# Nanobody variants against the Gene 61 protein

The target is the Gene 61 protein of a Mycobacterium phage.

Target sequence: MRRVLITGSRVWKDRTTVWDALADELHRSPYGLVVVHGGARGADDIADRWAWGMRQEGFNVTPELHRADWEWHGKKAGVLRNIEMVRAGADVCLAFPLGRSVGTRHCMREAQKAGIPVINFGDKP

Starting nanobody, numbered sequentially along the chain: QLQLVESGGGLVQAGGSMRLSCAASRNVPLFFMGWHRQAPGKQRELVAKIVYKIIKYADSVKGRFTISRDNTKNTVYLQMNSLKVEDTAVYYCAAQMIGETEYYWGQGTQVTVSS

The predicted pose of the binder on its target:
């Protein structure tokens, strides 16, 4: 199954961009898709809703959630969650940054270090 | 709010072909669009649906029916080839947003396949 890592702004609102990008990946993967995301608002939530909606309609799509543990790790929780997602492995990273998007760009850099191709659908650096 | 207008349908001999069209009243790129059918005495069943590049067919029509969609015309098409008497039904255009359970329905068009 193809693994797609989602990272993006908590204020990302353009559902069409996220959903079409995910559909392109599913189209490339006749055996199914794992949508890996951090459970945040914005891009993560949009991707999660797509994954469950496609699953409801019988497509082989599985969301894989990696929540940050703010209570246990405090300020480091987001960074640790991004490292965890990258370590779990992915075939591609789809990124949806807006403005600075520090957390999103951190995840993009971790994916690049791990040799995961990154496709940026949002603001350039 | 969303209206679906079907065209096509009619009588065709077994082994023949027919093309159905369904025009949506507005652009709905985030919706599945497609076709369901209901034969006499049976429940309505999915025939085919499409959203973007993603397509699903009922097993009974795979290889014989082709669904396509032209977003510039807000229209979905069903090309039906190698028709069988068992394909006789009222065909309903349907639209459903990804993740929602509600459907928008057309009025239906009769397809009758004679032996």
């Amino acid at each position: 199954m193809r693994r797609v890592l989602i990272t993006g702004s908590r204020v990302w609102k353009d559902r069409t961009t996220v959903w079409d990008a995910l559909a392109d990946e599913l189209h490339r993967s006749p055996y199914g898709l794992v949508v890996v995301h951090g459970g945040a608002r914005g891009a993560d939530d949009i991707a999660d809703r797509w994954a469950w909606g496609m699953r409801q309609e019988g497509f082989n799509v599985t969301p894989e959630l990696h929540r940050a543990d703010w209570e246990w790790h405090g300020k480091k929780a987001g960074v640790l969650r991004n490292i965890e997602m990258v370590r779990a492995g992915a075939d591609v990273c789809l990124a949806f940054p807006l403005g600075r998007s520090v957390g999103t760009r951190h995840c993009m850099r971790e994916a690049q270090k791990a040799g995961i191709p990154v496709i940026n659908f949002g603001d350039k650096p | 709010q969303l209206q679906l207008v079907e065209s096509g349908g009619g009588l065709v001999q077994a082994g023949g072909s027919m093309r159905l069209s369904c025009a949506a009243s507005r652009n709905v790129p985030l919706f599945f669009m497609g076709w369901h059918r209901q034969a006499p005495g049976k429940q309505r069943e999915l025939v085919a649906k499409i959203v973007y590049k993603i397509i699903k067919y009922a097993d009974s029509v795979k290889g014989r029916f082709t669904i396509s969609r032209d977003n510039t015309k807000n229209t979905v098409y069903l090309q039906m080839n190698s028709l069988k008497v068992e394909d006789t039904a009222v065909y309903y255009c349907a639209a459903q947003m990804i993740g929602e359970t509600e459907y928008y329905w057309g009025q239906g068009t009769q397809v009758t396949v004679s032996s």

Every structure and binding effect here is a computational prediction rather than a laboratory measurement.

## Mutant 1

Problem: Consider Lys56Glu+Met97Glu in the binder. Does it raise, lower, or preserve binding?

Solution: It sharply lowers predicted binding, so the start remains the working design. In CDR2, Lys56 hydrogen-bonds to the backbone of target Glu57 and rests against target Phe59. Glu56 hardly reaches either, perhaps repelled by Glu57. In CDR3, position 97 trades packing on target Trp19 for a salt bridge to target Arg15. Either change could be responsible.

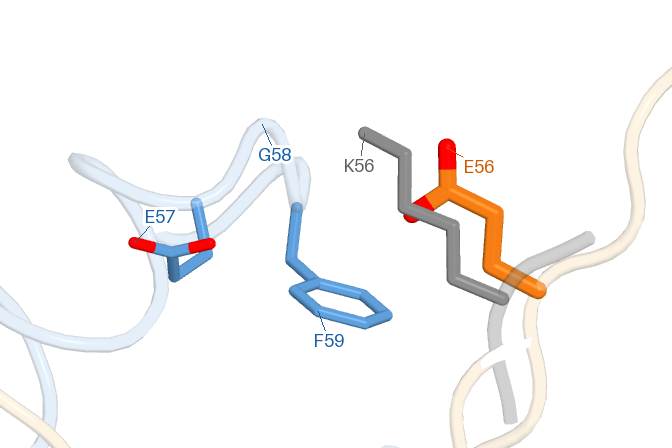
Lys56Glu near target Glu57, Gly58 and Phe59, with the old side chain gray, the new one orange and target residues blue. In every panel, a dashed line is a polar contact in that particular model; only those that persist from model to model count as bonds in the text.

## Mutant 2

Problem: Does Leu30Phe+Lys49His make the nanobody bind better?

Solution: No, it is predicted to bind far worse. Leu30 in CDR1 ordinarily touches target Arg15, Thr16 and Trp19, while Lys49 in CDR2 forms a salt bridge with target Glu57. A mostly neutral histidine would probably lose that bridge, but the mutant has no reliable modelled placement to check.

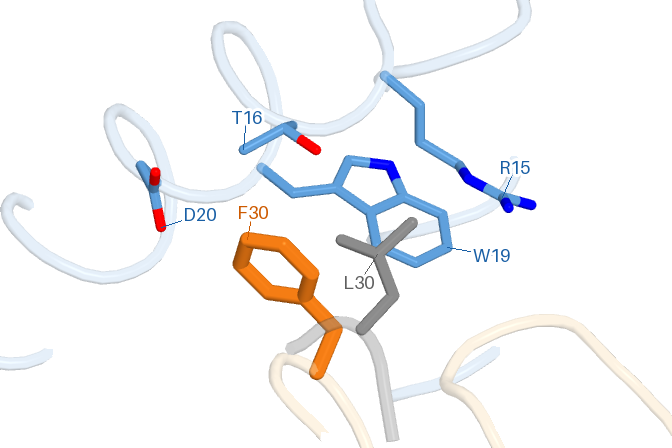
Leu30Phe beside target Arg15, Thr16, Trp19 and Asp20.

## Mutant 3

Problem: Would Phe32Tyr+Ile54Phe be preferred over the working design?

Solution: No, neither is predicted to bind better. In CDR2, Phe54 meets the same target residues as isoleucine: Ala23, Leu26, His27, Met54 and Phe59. In CDR1, Tyr32 keeps target Glu57 but loses Met54 and Phe59. The binder shifts, and its Phe31 may compensate by reaching target Trp19, Gly53 and Met54.

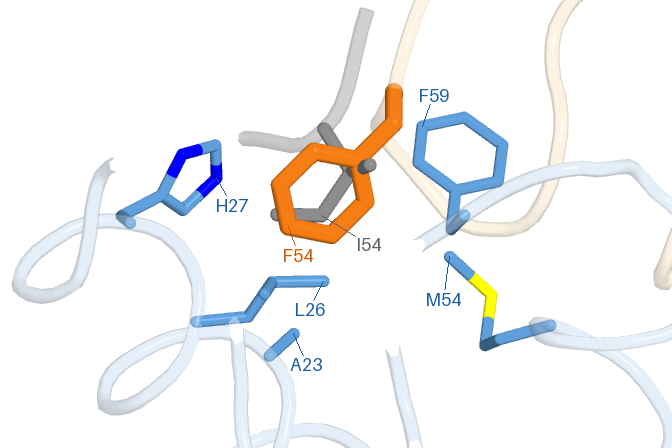
Ile54Phe among target Ala23, Leu26, His27, Met54 and Phe59.

## Mutant 4

Problem: Where does Ile54Phe+Gln96Ile belong: stronger binder, weaker binder, or no change?

Solution: It is a stronger binder in the prediction and becomes the working design. Phe54 keeps isoleucine's largely hydrophobic neighbours, and its ring may fill the space better. Ile96 in CDR3 gives up glutamine's hydrogen bond to target Glu57, while binder Lys49 gains one to that residue's backbone and binder Val51 meets target Met54. Neither change can be credited alone.

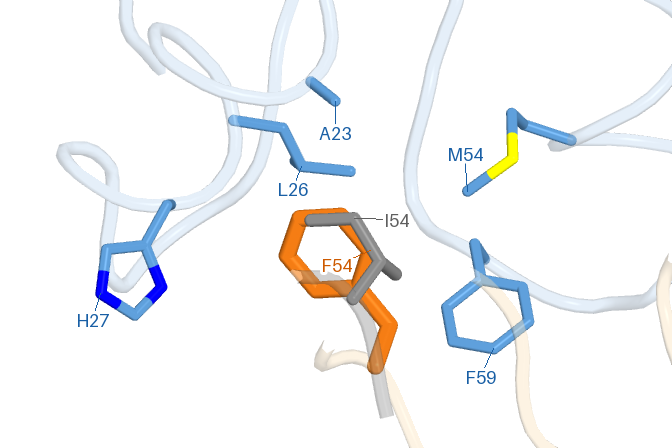
Ile54Phe surrounded by target Ala23, Leu26, His27, Met54 and Phe59.

## Mutant 5

Problem: If the binder carried Tyr52Leu+Lys56Ile, would binding strengthen?

Solution: No, it is expected to weaken greatly. Position 52 in CDR2 moves from target Ala23 to Trp50. Ile56 still touches target Phe59, but its hydrocarbon side chain cannot make the hydrogen bond that Lys56 now donates to the backbone of target Gly58. That loss may contribute, as may binder Phe54 leaving target Ala23.

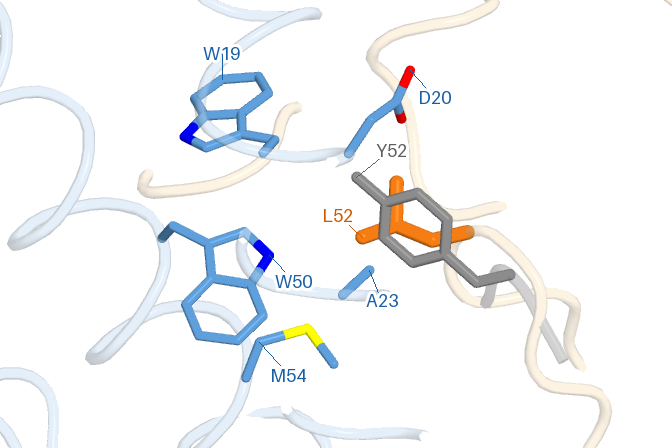
Tyr52Leu with target Trp19, Asp20, Ala23, Trp50 and Met54.

## Mutant 6

Problem: Does Phe32Tyr alone bring about stronger binding than the working design's?

Solution: No, predicted binding is about the same. With the added hydroxyl, the ring again leaves target Met54 and Phe59. The binder shifts and its Phe31 settles against target Trp19, Gly53 and Met54, plausibly offsetting the loss.

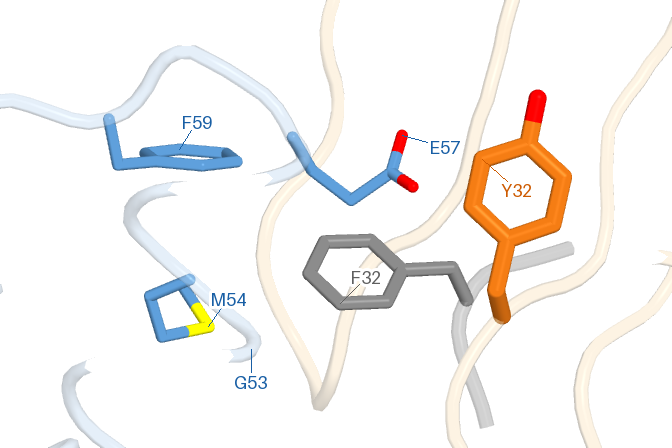
Phe32Tyr near target Gly53, Met54, Glu57 and Phe59.

## Mutant 7

Problem: Consider Ile98Met. Does binding rise, fall, or hold?

Solution: Predicted binding falls. Ile98 in CDR3 lies against target Trp19, Trp50 and Gly53, whereas methionine keeps only the tryptophans. A branched, less flexible side chain may fit this surface better. Binder Lys56 also loses its hydrogen bond to target Gly58.

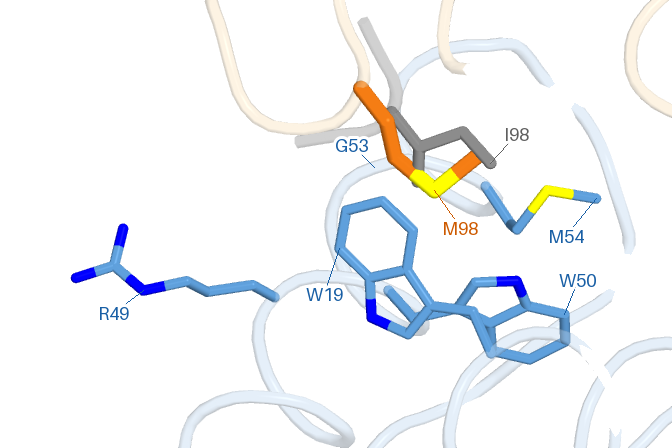
Ile98Met beside target Trp19, Arg49, Trp50, Gly53 and Met54.

## Mutant 8

Problem: Does Met97Glu+Ile98Val improve binding?

Solution: No, computed binding is worse. The smaller Val98 retains isoleucine's partners and adds target Met54, so its contacts show no obvious defect. Glu97 pairs with target Arg15 but abandons Trp19, and an exposed salt bridge may not repay the lost hydrophobic packing.

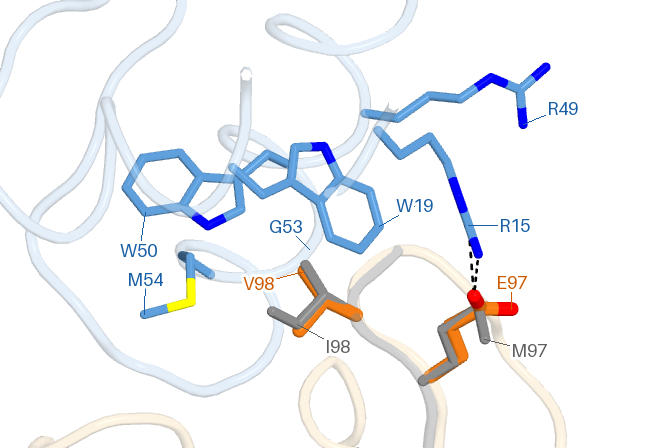
Met97Glu+Ile98Val with target Arg15, Trp19, Trp50, Gly53 and Met54.

## Mutant 9

Problem: Would Phe32Tyr+Met97Glu be preferred for engaging the target?

Solution: No, the working design is predicted to bind far better. This time Tyr32 keeps phenylalanine's contacts and hydrogen-bonds to the backbone of target Gly53 and Met54. Glu97 again swaps packing for a salt bridge with target Arg15. Since Phe32Tyr alone is neutral in this same design, Met97Glu is the likely liability, by itself or in combination.

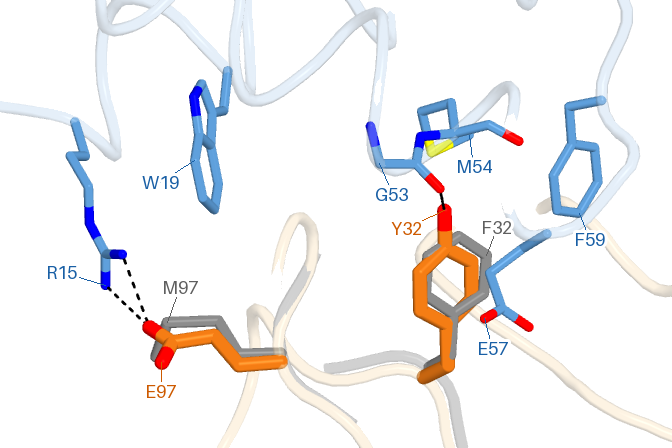
Phe32Tyr+Met97Glu with target Arg15, Trp19, Gly53, Met54, Glu57 and Phe59.

## Mutant 10

Problem: Is Ile96His a stronger binder, a weaker binder, or no different?

Solution: It is a stronger predicted binder, and His96 joins the working design. Both side chains only graze target Glu57, so direct contacts do not explain the gain, though a polar ring may better suit an acidic neighbour. Elsewhere, binder Tyr52 gains a hydrogen bond to target Asp20 and binder Ile98 reaches target Met54, while binder Lys49 and Tyr103 lose hydrogen bonds to Glu57.

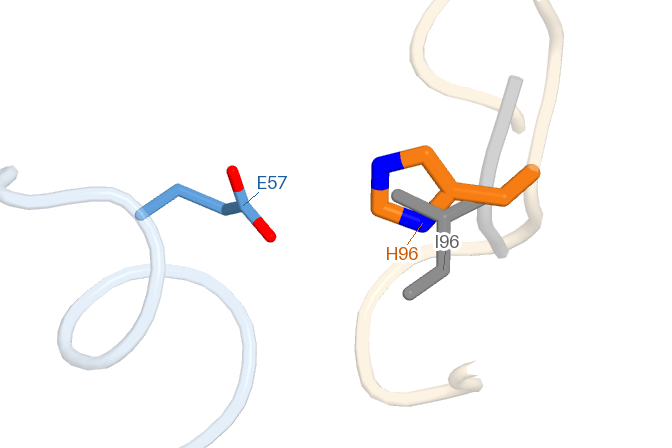
Ile96His next to target Glu57.

## Mutant 11

Problem: With Lys53Trp+Lys56Tyr, would the binder hold on more tightly?

Solution: No, modelled binding is much weaker. Binder Lys53 only brushes target His27, whereas tryptophan covers Ala23, Asp24 and His27. Tyr56, however, makes no lasting contact, forfeiting lysine's hold on target Gly58 and Phe59. That loss may outweigh the added packing.

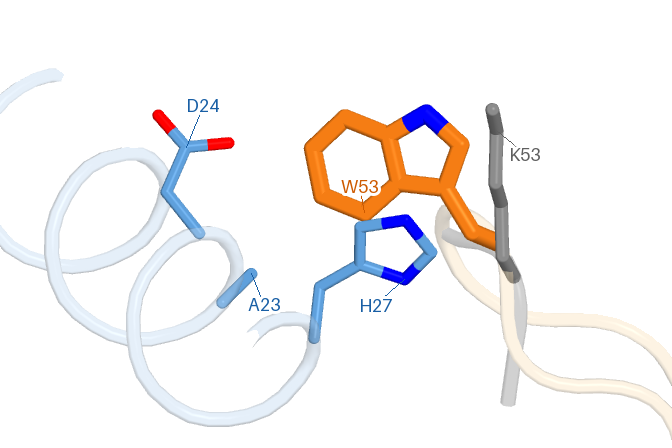
Lys53Trp beside target Ala23, Asp24 and His27.

## Mutant 12

Problem: Does Val51Lys produce stronger binding than the working design's?

Solution: No, predicted binding weakens severely. Val51 in CDR2 sits against target Met54, where a long, charged side chain is probably hard to bury. This remains an inference, since the mutant cannot be placed on the target with confidence.

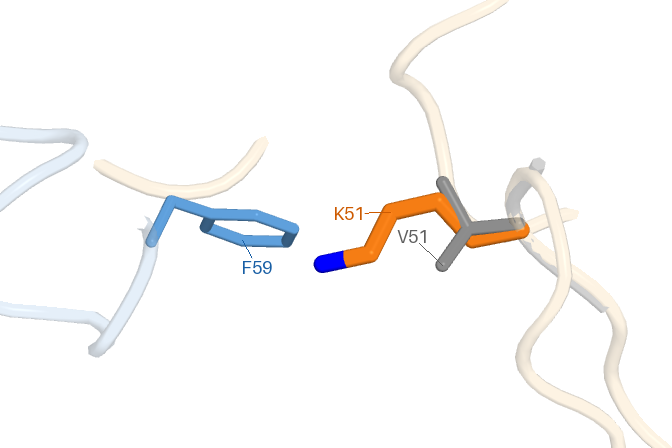
Val51Lys near target Phe59, with the old binder laid onto the new pose.

## Mutant 13

Problem: Consider Val51Leu+Lys56Met. Does it raise, lower, or preserve binding?

Solution: It greatly lowers predicted binding. Leu51, though still hydrophobic, loses valine's contact with target Met54. Met56 touches target Glu57 and Phe59 but lacks the amine that bonds to Gly58. Binder Phe32 also leaves target Met54 and Phe59, suggesting a poorer fit across that patch.

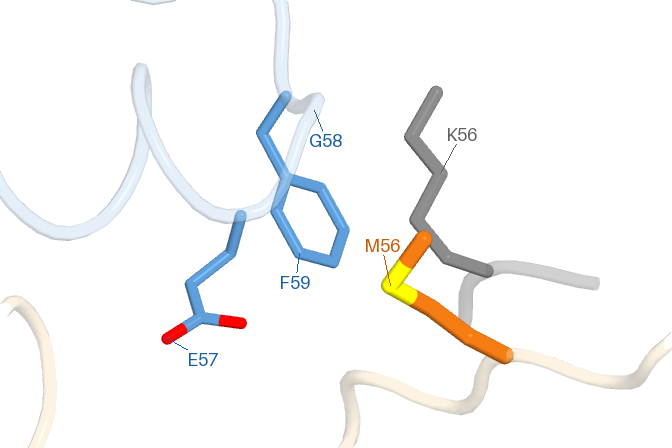
Lys56Met near target Glu57, Gly58 and Phe59.

## Mutant 14

Problem: With His96 in place, would Phe32Tyr be preferred over the working design?

Solution: No, the working design is predicted to bind better. Tyr32 again keeps only target Glu57 as the binder shifts and its Phe31 moves in. Now binder Tyr52 also loses its packing on target Asp20, which may be why a previously neutral change carries a cost.

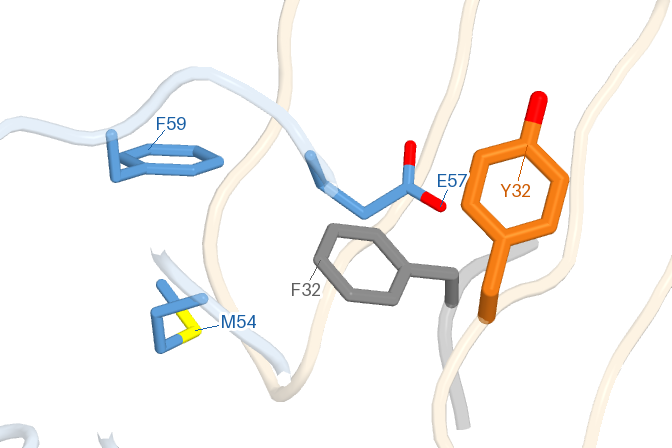
Phe32Tyr beside target Met54, Glu57 and Phe59.

## Mutant 15

Problem: Where does Leu30Phe+Tyr103Arg fall: stronger, weaker, or unchanged?

Solution: Predicted binding is slightly stronger, and both changes are kept. Phe30 retains leucine's contact with target Trp19 and adds Thr16. In CDR3, Arg103 forms a salt bridge with target Glu57, which tyrosine scarcely reaches. Either could help, while binder Tyr52 losing target Asp20 and binder Met97 losing target Trp19 may limit the gain.

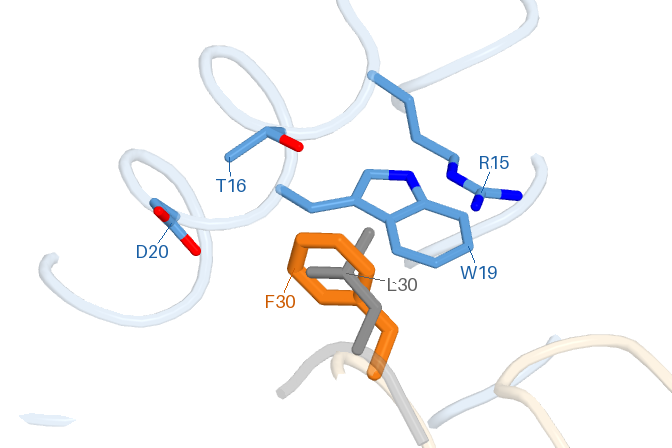
Leu30Phe with target Arg15, Thr16, Trp19 and Asp20.

## What the predictions favor

The best design is mutant 15, which carries Leu30Phe+Ile54Phe+Gln96His+Tyr103Arg relative to the start and is predicted to bind far better than it.

Final sequence: QLQLVESGGGLVQAGGSMRLSCAASRNVPFFFMGWHRQAPGKQRELVAKIVYKFIKYADSVKGRFTISRDNTKNTVYLQMNSLKVEDTAVYYCAAHMIGETERYWGQGTQVTVSS

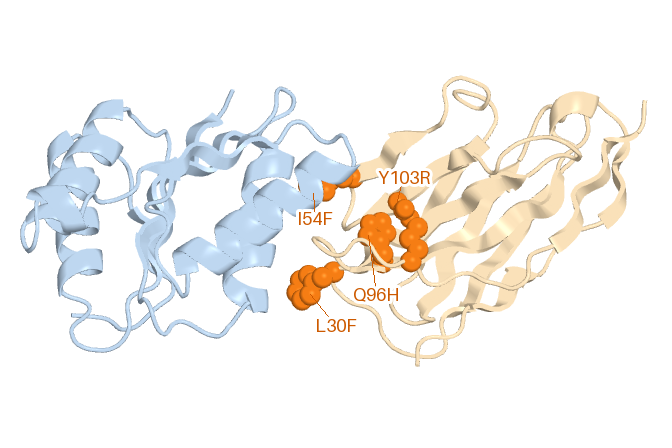
The final complex, with the target pale blue, the binder pale orange and side chains that differ from the start as orange spheres.

The predictions favor hydrophobic side chains across the target's helices. Binder Phe54 covers the patch around target Leu26, binder Phe32 and the compact Val51 meet target Met54, and binder Phe30 and the branched Ile98 lie against target Trp19.

They also favor positive or hydrogen-bonding groups around target Glu57, supplied by binder Lys49, His96 and Arg103, with binder Lys56 reaching the backbone of target Gly58. Every mutant replacing Lys56 is predicted to bind far worse, although each carries a second change.

They disfavor lysine at binder position 51, glutamate at 97 and methionine at 98, and tyrosine at 32 is neutral at best. A new salt bridge or extra packing does not ensure better predicted binding when existing contacts are given up.